# Reshaping a minibinder against a DUF924 protein

Our target was a DUF924 domain-containing protein from an Alphaproteobacteria bacterium, and our starting design was a 93-residue minibinder.

Target: MTENTSPQDVLDFWFDAPGGPEYGQKRDIWFKKDDGFDDLIRSKFLSATDTALAGGFADWEDDLHNSLALILLLDQFPRNLFRGSDRSFAGDDRSRPVANKAIKAGAGDQFFMHQQLFTYLPFVHSEDLADQARGVELMQSLPENDGKKESVDSAIRHQEIVERFGHFPHRNDVVGRISTAEEVEFLKGPNSSF

Starting design: SKYNTDDGSSPAAKKRIKKVEAIGSPEGAKTIAQVRALSAFIDEFMEKYGDDPEYAELVERVYQSYRSRMFKLQTKLQILIEKDEARRKKEEQ

In silico complex, binder last:
């Protein structure tokens, strides 16, 4: 039954199992739209995602690695499962306190680079300026590697948009927010979304 | 079988171990020993009990413990690799 989803099921799926060739490596599938990957997440993790969005899995917050699995159910999987719906963002407000707790528990020292990246993404996805500033700082703290610059540049672009508009204009239609004239012009241009 | 027990002994895991061995730290050597011991344990356990229906509940609990423990050990090895790579890039400046 899907209600028996474990934190390790989520971690092995997202980062590959430790015996797999992608473990510890960047996975291109994370950063592209792929219907097959979305369907796989749906078949395996829709019920667990719904449970997390309803406030479940509080006990996962008590272990550093399990808390990362919960962050994925709140911040990442909804974006794969509910594209074009405000449900994509339904876990964002809970994902930041969970990430804060994981950071205090030593995520920066006990996770490899991409585990840290996905721990920090909830702050980058926030429409709050303080969260955005923290998201940039956290991405700047990633271990040096070829992907760090790209992660930092993306976080800065998120921050610049929220500084300018107070939110992400590309979400307006999905969340029922009326775009201002300036936002309409921004949305016509390149790089108005992620 | 429905249990994947080669997370510490697959070609990818062996490649990770070789990288850490080349670094040569005491922490790396200790973690590698733990990976190998856990791999040997799970292989022996599953050979003896893995297909025995009388032990199905125990096998499931042991397997889930193995997954969690191996994931954490391999995370430590990957961190050591990343630290060494960062050090080498800084030295290339």

The binder laid its third helix across the target, running from target Q8 and D12, past Y23 and H65, to F112 and D146. An early binder loop and the first helix met the target loop around P18 and G19.

Every structure and effect on binding here came from computation, not experiment. Each mutant was built from, and compared with, the best design so far, the incumbent. Mutations always refer to the binder.

## E92N

E92N left predicted affinity essentially unchanged. This position, at the far end of helix 3, made no stable contact with the target as either glutamate or asparagine.

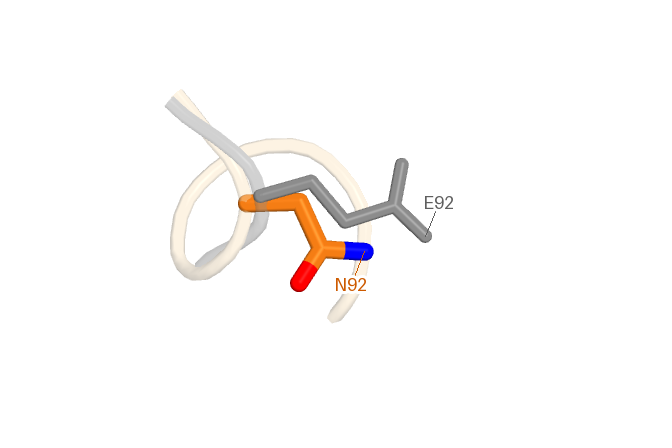
E92N, with no target residue near enough to draw; close-ups show old side chains in gray, new ones in orange and target residues in blue. Throughout, dashed lines are the polar contacts of just the one model drawn; the discussion ignores those that don't recur across predictions.

## A12G+T75E

With A12G+T75E, predicted affinity was far lower. Position 12, in helix 1, only grazed the target either way. In helix 3, T75 had hydrogen-bonded to target Y23 and Q115. Glutamate kept the Q115 bond and added one to H65, but held Y23 only through a backbone bond, and binder K72 lost its salt bridge to target D63. A larger, charged residue may fit poorly here, though glycine could also have destabilized helix 1.

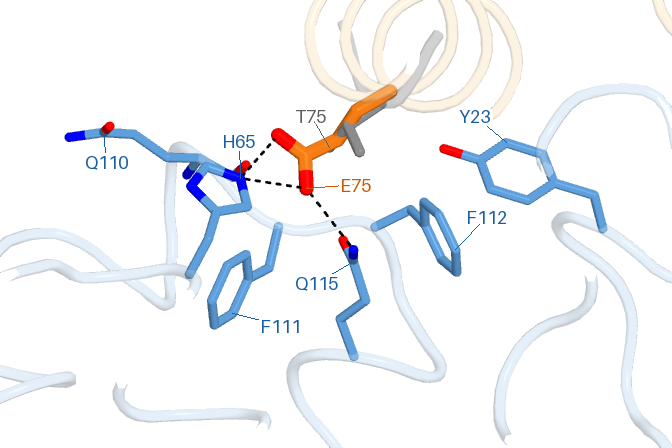
T75E among target Y23, H65, F112 and Q115.

## R67I

R67I was predicted to bind far more weakly. This helix 3 arginine had formed salt bridges with target D9 and D12 and a hydrogen bond to the Q8 backbone. Isoleucine merely rested against Q8, presumably leaving the acidic patch without a partner.

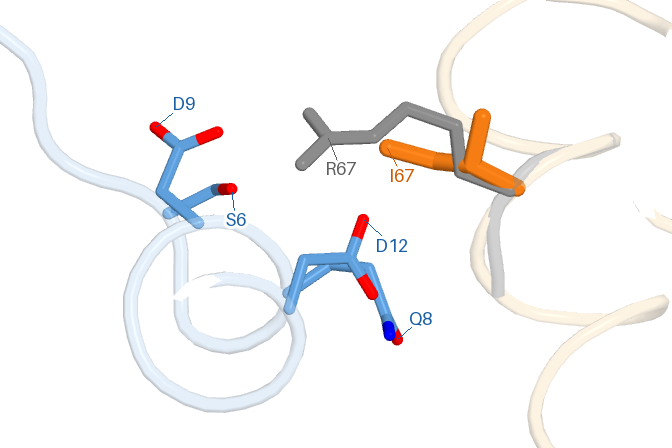
R67I beside target Q8, D9 and D12.

## R67Q

R67Q was also expected to be a weaker binder, though the drop was smaller. Glutamine lay against target Q8 and hydrogen-bonded to D12, but formed no salt bridges. A neutral polar group apparently replaced only part of what arginine offered.

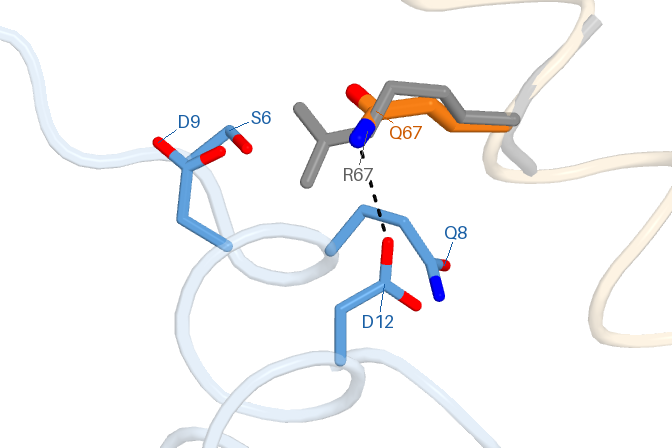
R67Q facing target Q8, D9 and D12.

## D7N+Q78F

D7N+Q78F was predicted to bind more tightly and became the incumbent. In the binder's early loop, D7 had sat near target D12, a like charge. Asparagine removed that pairing while keeping the contact with P18 and the hydrogen bond to the G19 backbone. In helix 3, phenylalanine met target G24 and F112, as glutamine had. Less repulsion or more nonpolar packing could explain the gain; neither mutation was tested alone.

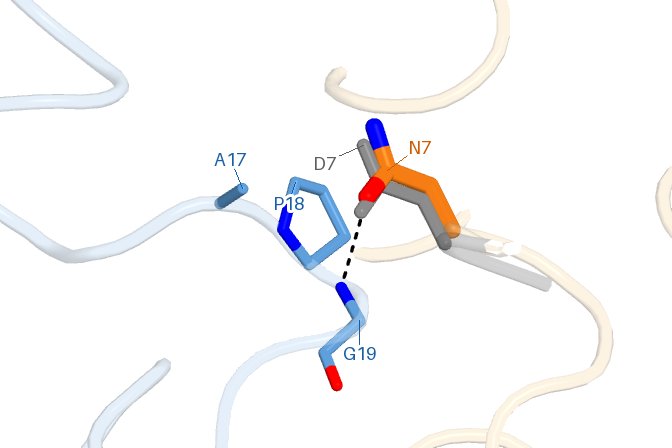
D7N next to target A17, P18 and G19.

## F71V

For F71V, predicted affinity was lower. From helix 3, the phenylalanine had reached target Q8, L11, P18, Y23 and H65, with a backbone hydrogen bond to Y23. Valine reached only Q8 and P18, and nearby binder R67 lost its bonds to the Q8 backbone and D9. The small side chain probably left this pocket underfilled.

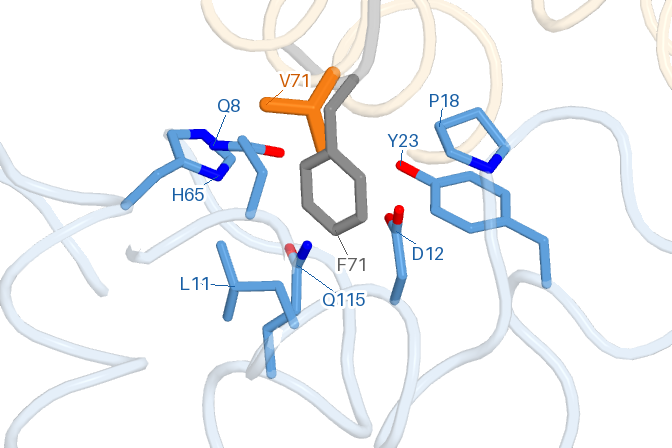
F71V amid target Q8, L11, P18, Y23 and H65.

## K72E+T75M

K72E+T75M was predicted to bind far worse. The mutant could not be placed reliably on the target, so its contacts were unknown. Glutamate would put an acid where lysine had paired with target D63, and methionine lacks threonine's hydrogen-bonding hydroxyl. Either might have contributed.

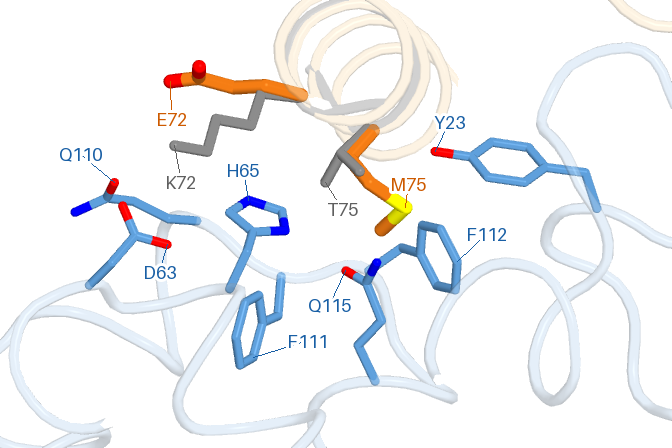
K72E+T75M overlaid on the earlier design's pose, near target Y23, D63, H65 and Q115.

## N7L+Q74M

N7L+Q74M was expected to bind about as well as the incumbent, which stayed. Leucine still touched target P18 and bonded to G19 backbone to backbone. Methionine, in helix 3, lay against P18 and Y23 just as glutamine had. Binder R16 gained hydrogen bonds to the target backbone at G20 and Y23, without any net predicted benefit.

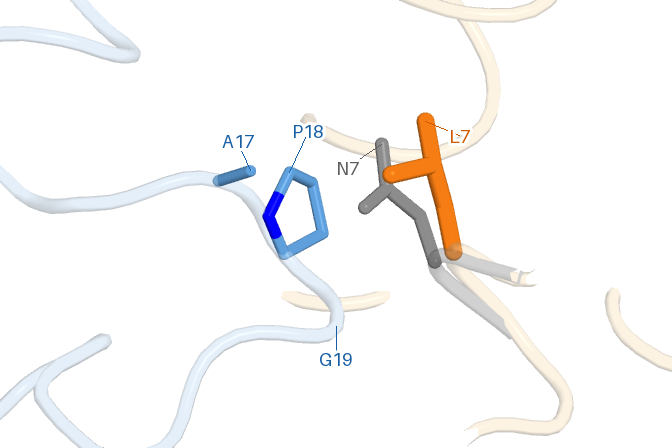
N7L alongside target A17, P18 and G19.

## Q74M+I79F

Q74M+I79F made no real difference to predicted affinity. Methionine again kept the contacts with target P18 and Y23. Farther along helix 3, I79 had nestled against target Q110, F111 and F112, whereas phenylalanine met D109 instead. Binder N7 and R16 gained backbone hydrogen bonds to the target, so losses and gains may have cancelled.

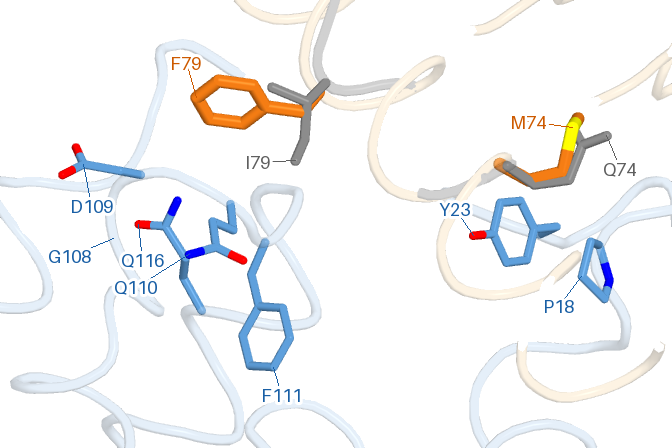
Q74M+I79F with target P18, Y23, D109, Q110 and F111.

## R69E

R69E was expected to be a stronger binder and took over as incumbent. Yet neither residue at this helix 3 position touched the target consistently, so the contacts did not explain the gain. An indirect effect on the binder's own structure was one possibility.

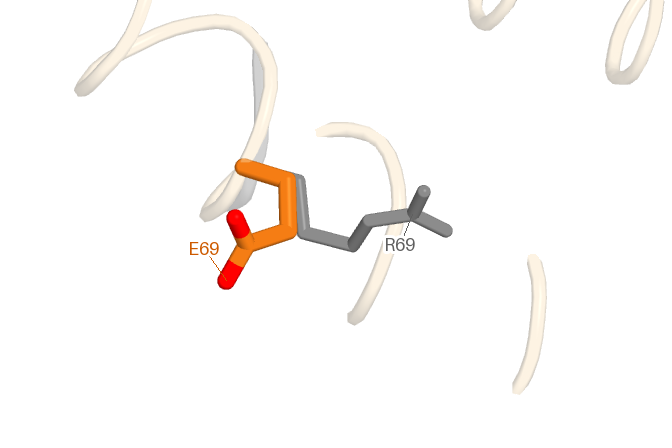
R69E, with no target residue close enough to show.

## N7Y+R67K

N7Y+R67K was predicted to bind more weakly. Tyrosine leaned on target A17 and P18 but lost the hydrogen bond to G19. Lysine preserved the salt bridges with D9 and D12 but not the bond to the Q8 backbone. Keeping the positive charge was not enough in this pair, although either lost bond could have been responsible.

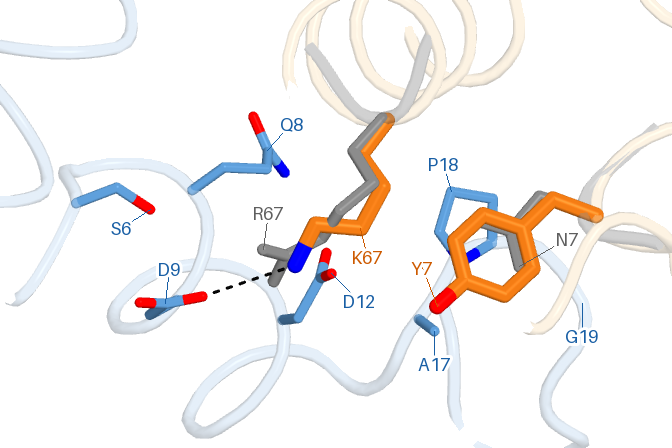
N7Y+R67K near target Q8, D9, D12, P18 and G19.

## D6V+F71K

Predicted affinity was lower for D6V+F71K. The loop residue D6 had only brushed target G19, and valine made no lasting contact. Lysine at 71 gained a salt bridge with target D12 but gave up F15, Y23 and H65, while binder T75 lost its bond to Q115. Losing the ring seemed the likelier cause, in line with F71V, though this pair could not prove it.

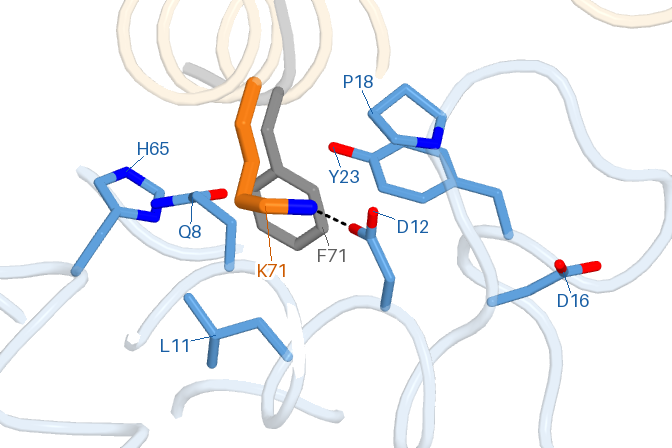
F71K among target L11, D12, P18, Y23 and H65.

## K72A

K72A was predicted to bind much like the incumbent. Alanine gave up the salt bridge with target D63 and most of the contact with H65. That bridge evidently added little, as is common when water can satisfy both charges.

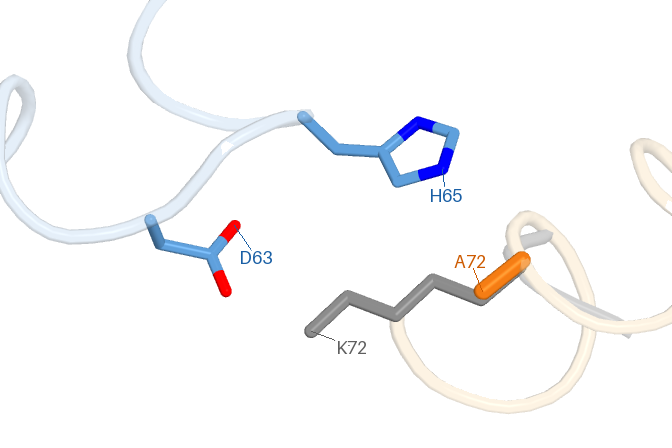
K72A opposite target D63 and H65.

## K72R

With K72R, predicted affinity again held steady. Arginine reproduced lysine's salt bridge to target D63 and its contact with H65. Like alanine, it suggested a fairly tolerant position.

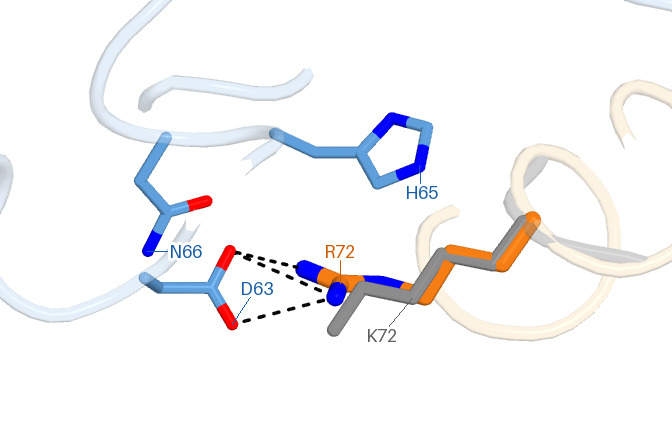
K72R with target D63, H65 and N66.

## K72R+A86I

K72R+A86I was expected to be neither a stronger nor a weaker binder, and the incumbent remained. Arginine behaved as before. Late in helix 3, A86 had scarcely reached target E144, while isoleucine settled against P143 and E144. Binder T75, however, lost its bond to Q115, perhaps offsetting the added packing.

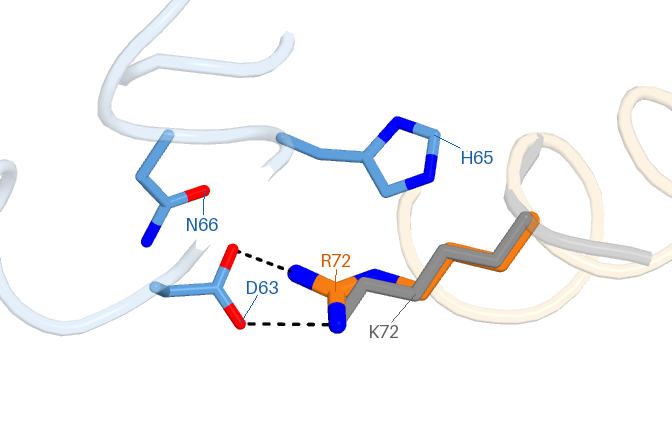
K72R, from the double mutant, beside target D63, H65 and N66.

## F78P

F78P left predicted binding about where it was, although proline often disturbs helices. It kept the contacts with target G24 and F112 and added Y23. The binder gained contacts around target G19 and G20, while R67 and T75 lost their hydrogen bonds to Q8 and Q115, respectively. An aromatic ring thus appeared unnecessary at 78.

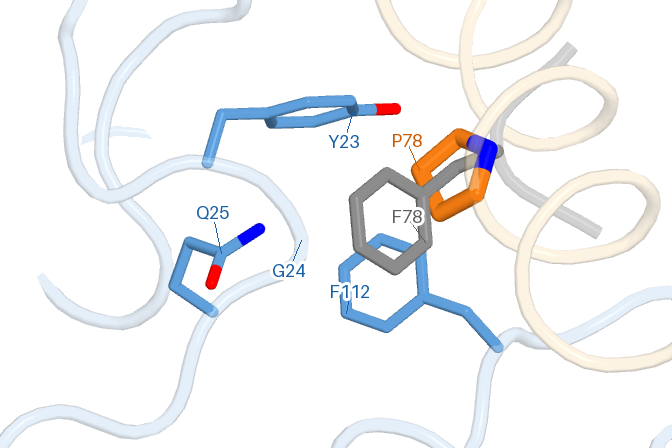
F78P near target Y23, G24, Q25 and F112.

## R16L+Q64M

R16L+Q64M was predicted to bind worse. From helix 1, R16 had hydrogen-bonded to the target P18 backbone and lain against Y23; leucine did neither. Position 64 only skimmed target S6 before and after. Nearby contacts rearranged, with binder N7 switching its bond from G19 to P18, M70 meeting P18 and Q74 bonding to G19. Losing arginine's reach was the more plausible cause, but it was not tested separately.

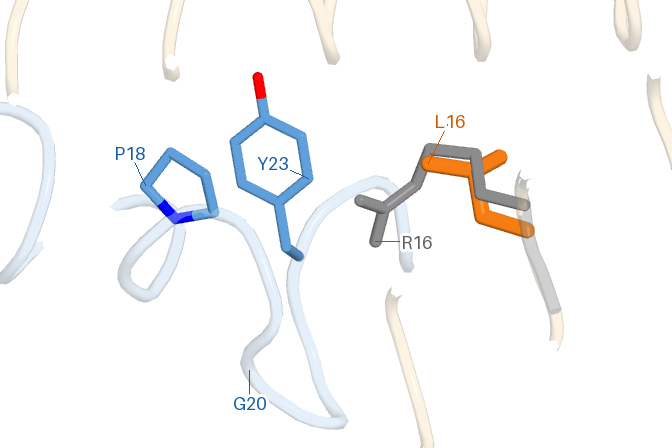
R16L by target P18, G20 and Y23.

## D7N+R69E+Q78F: the overall best

The best design carried D7N+R69E+Q78F. It was predicted to bind far more tightly than the start, through a confidently modelled interface.

Final design: SKYNTDNGSSPAAKKRIKKVEAIGSPEGAKTIAQVRALSAFIDEFMEKYGDDPEYAELVERVYQSYRSEMFKLQTKLFILIEKDEARRKKEEQ

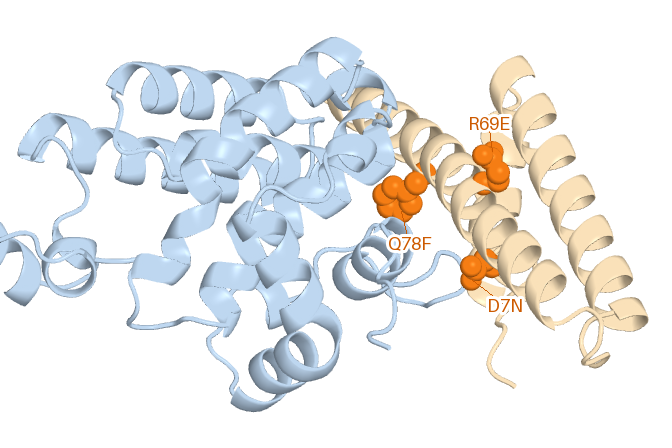
The whole final complex, with the target in pale blue, the binder in pale orange and side chains that differ from the start as orange spheres.

So what did this target want? Most clearly, the predictions favored arginine at binder position 67, facing target D9 and D12, and a large aromatic at 71, among L11, F15, P18, Y23 and H65. Neutral residues at 67 and valine at 71 lowered predicted affinity.

On the weaker evidence of paired mutations, they favored a small hydroxyl-bearing residue at 75, a long hydrogen-bond donor at 16, an uncharged residue at 7 that preserved the bond to target G19, and nonpolar packing at 78. Glutamate at 69 was favored for reasons the contacts did not reveal. Positions 72, 74, 79, 86 and 92 tolerated some change, while binder S10, E82 and K89 made contacts that were never tested.

The predictions argued for avoiding an acid at 7, bulk or charge at 75, and lysine in place of the ring at 71, each with the caveat that a second mutation had changed alongside it.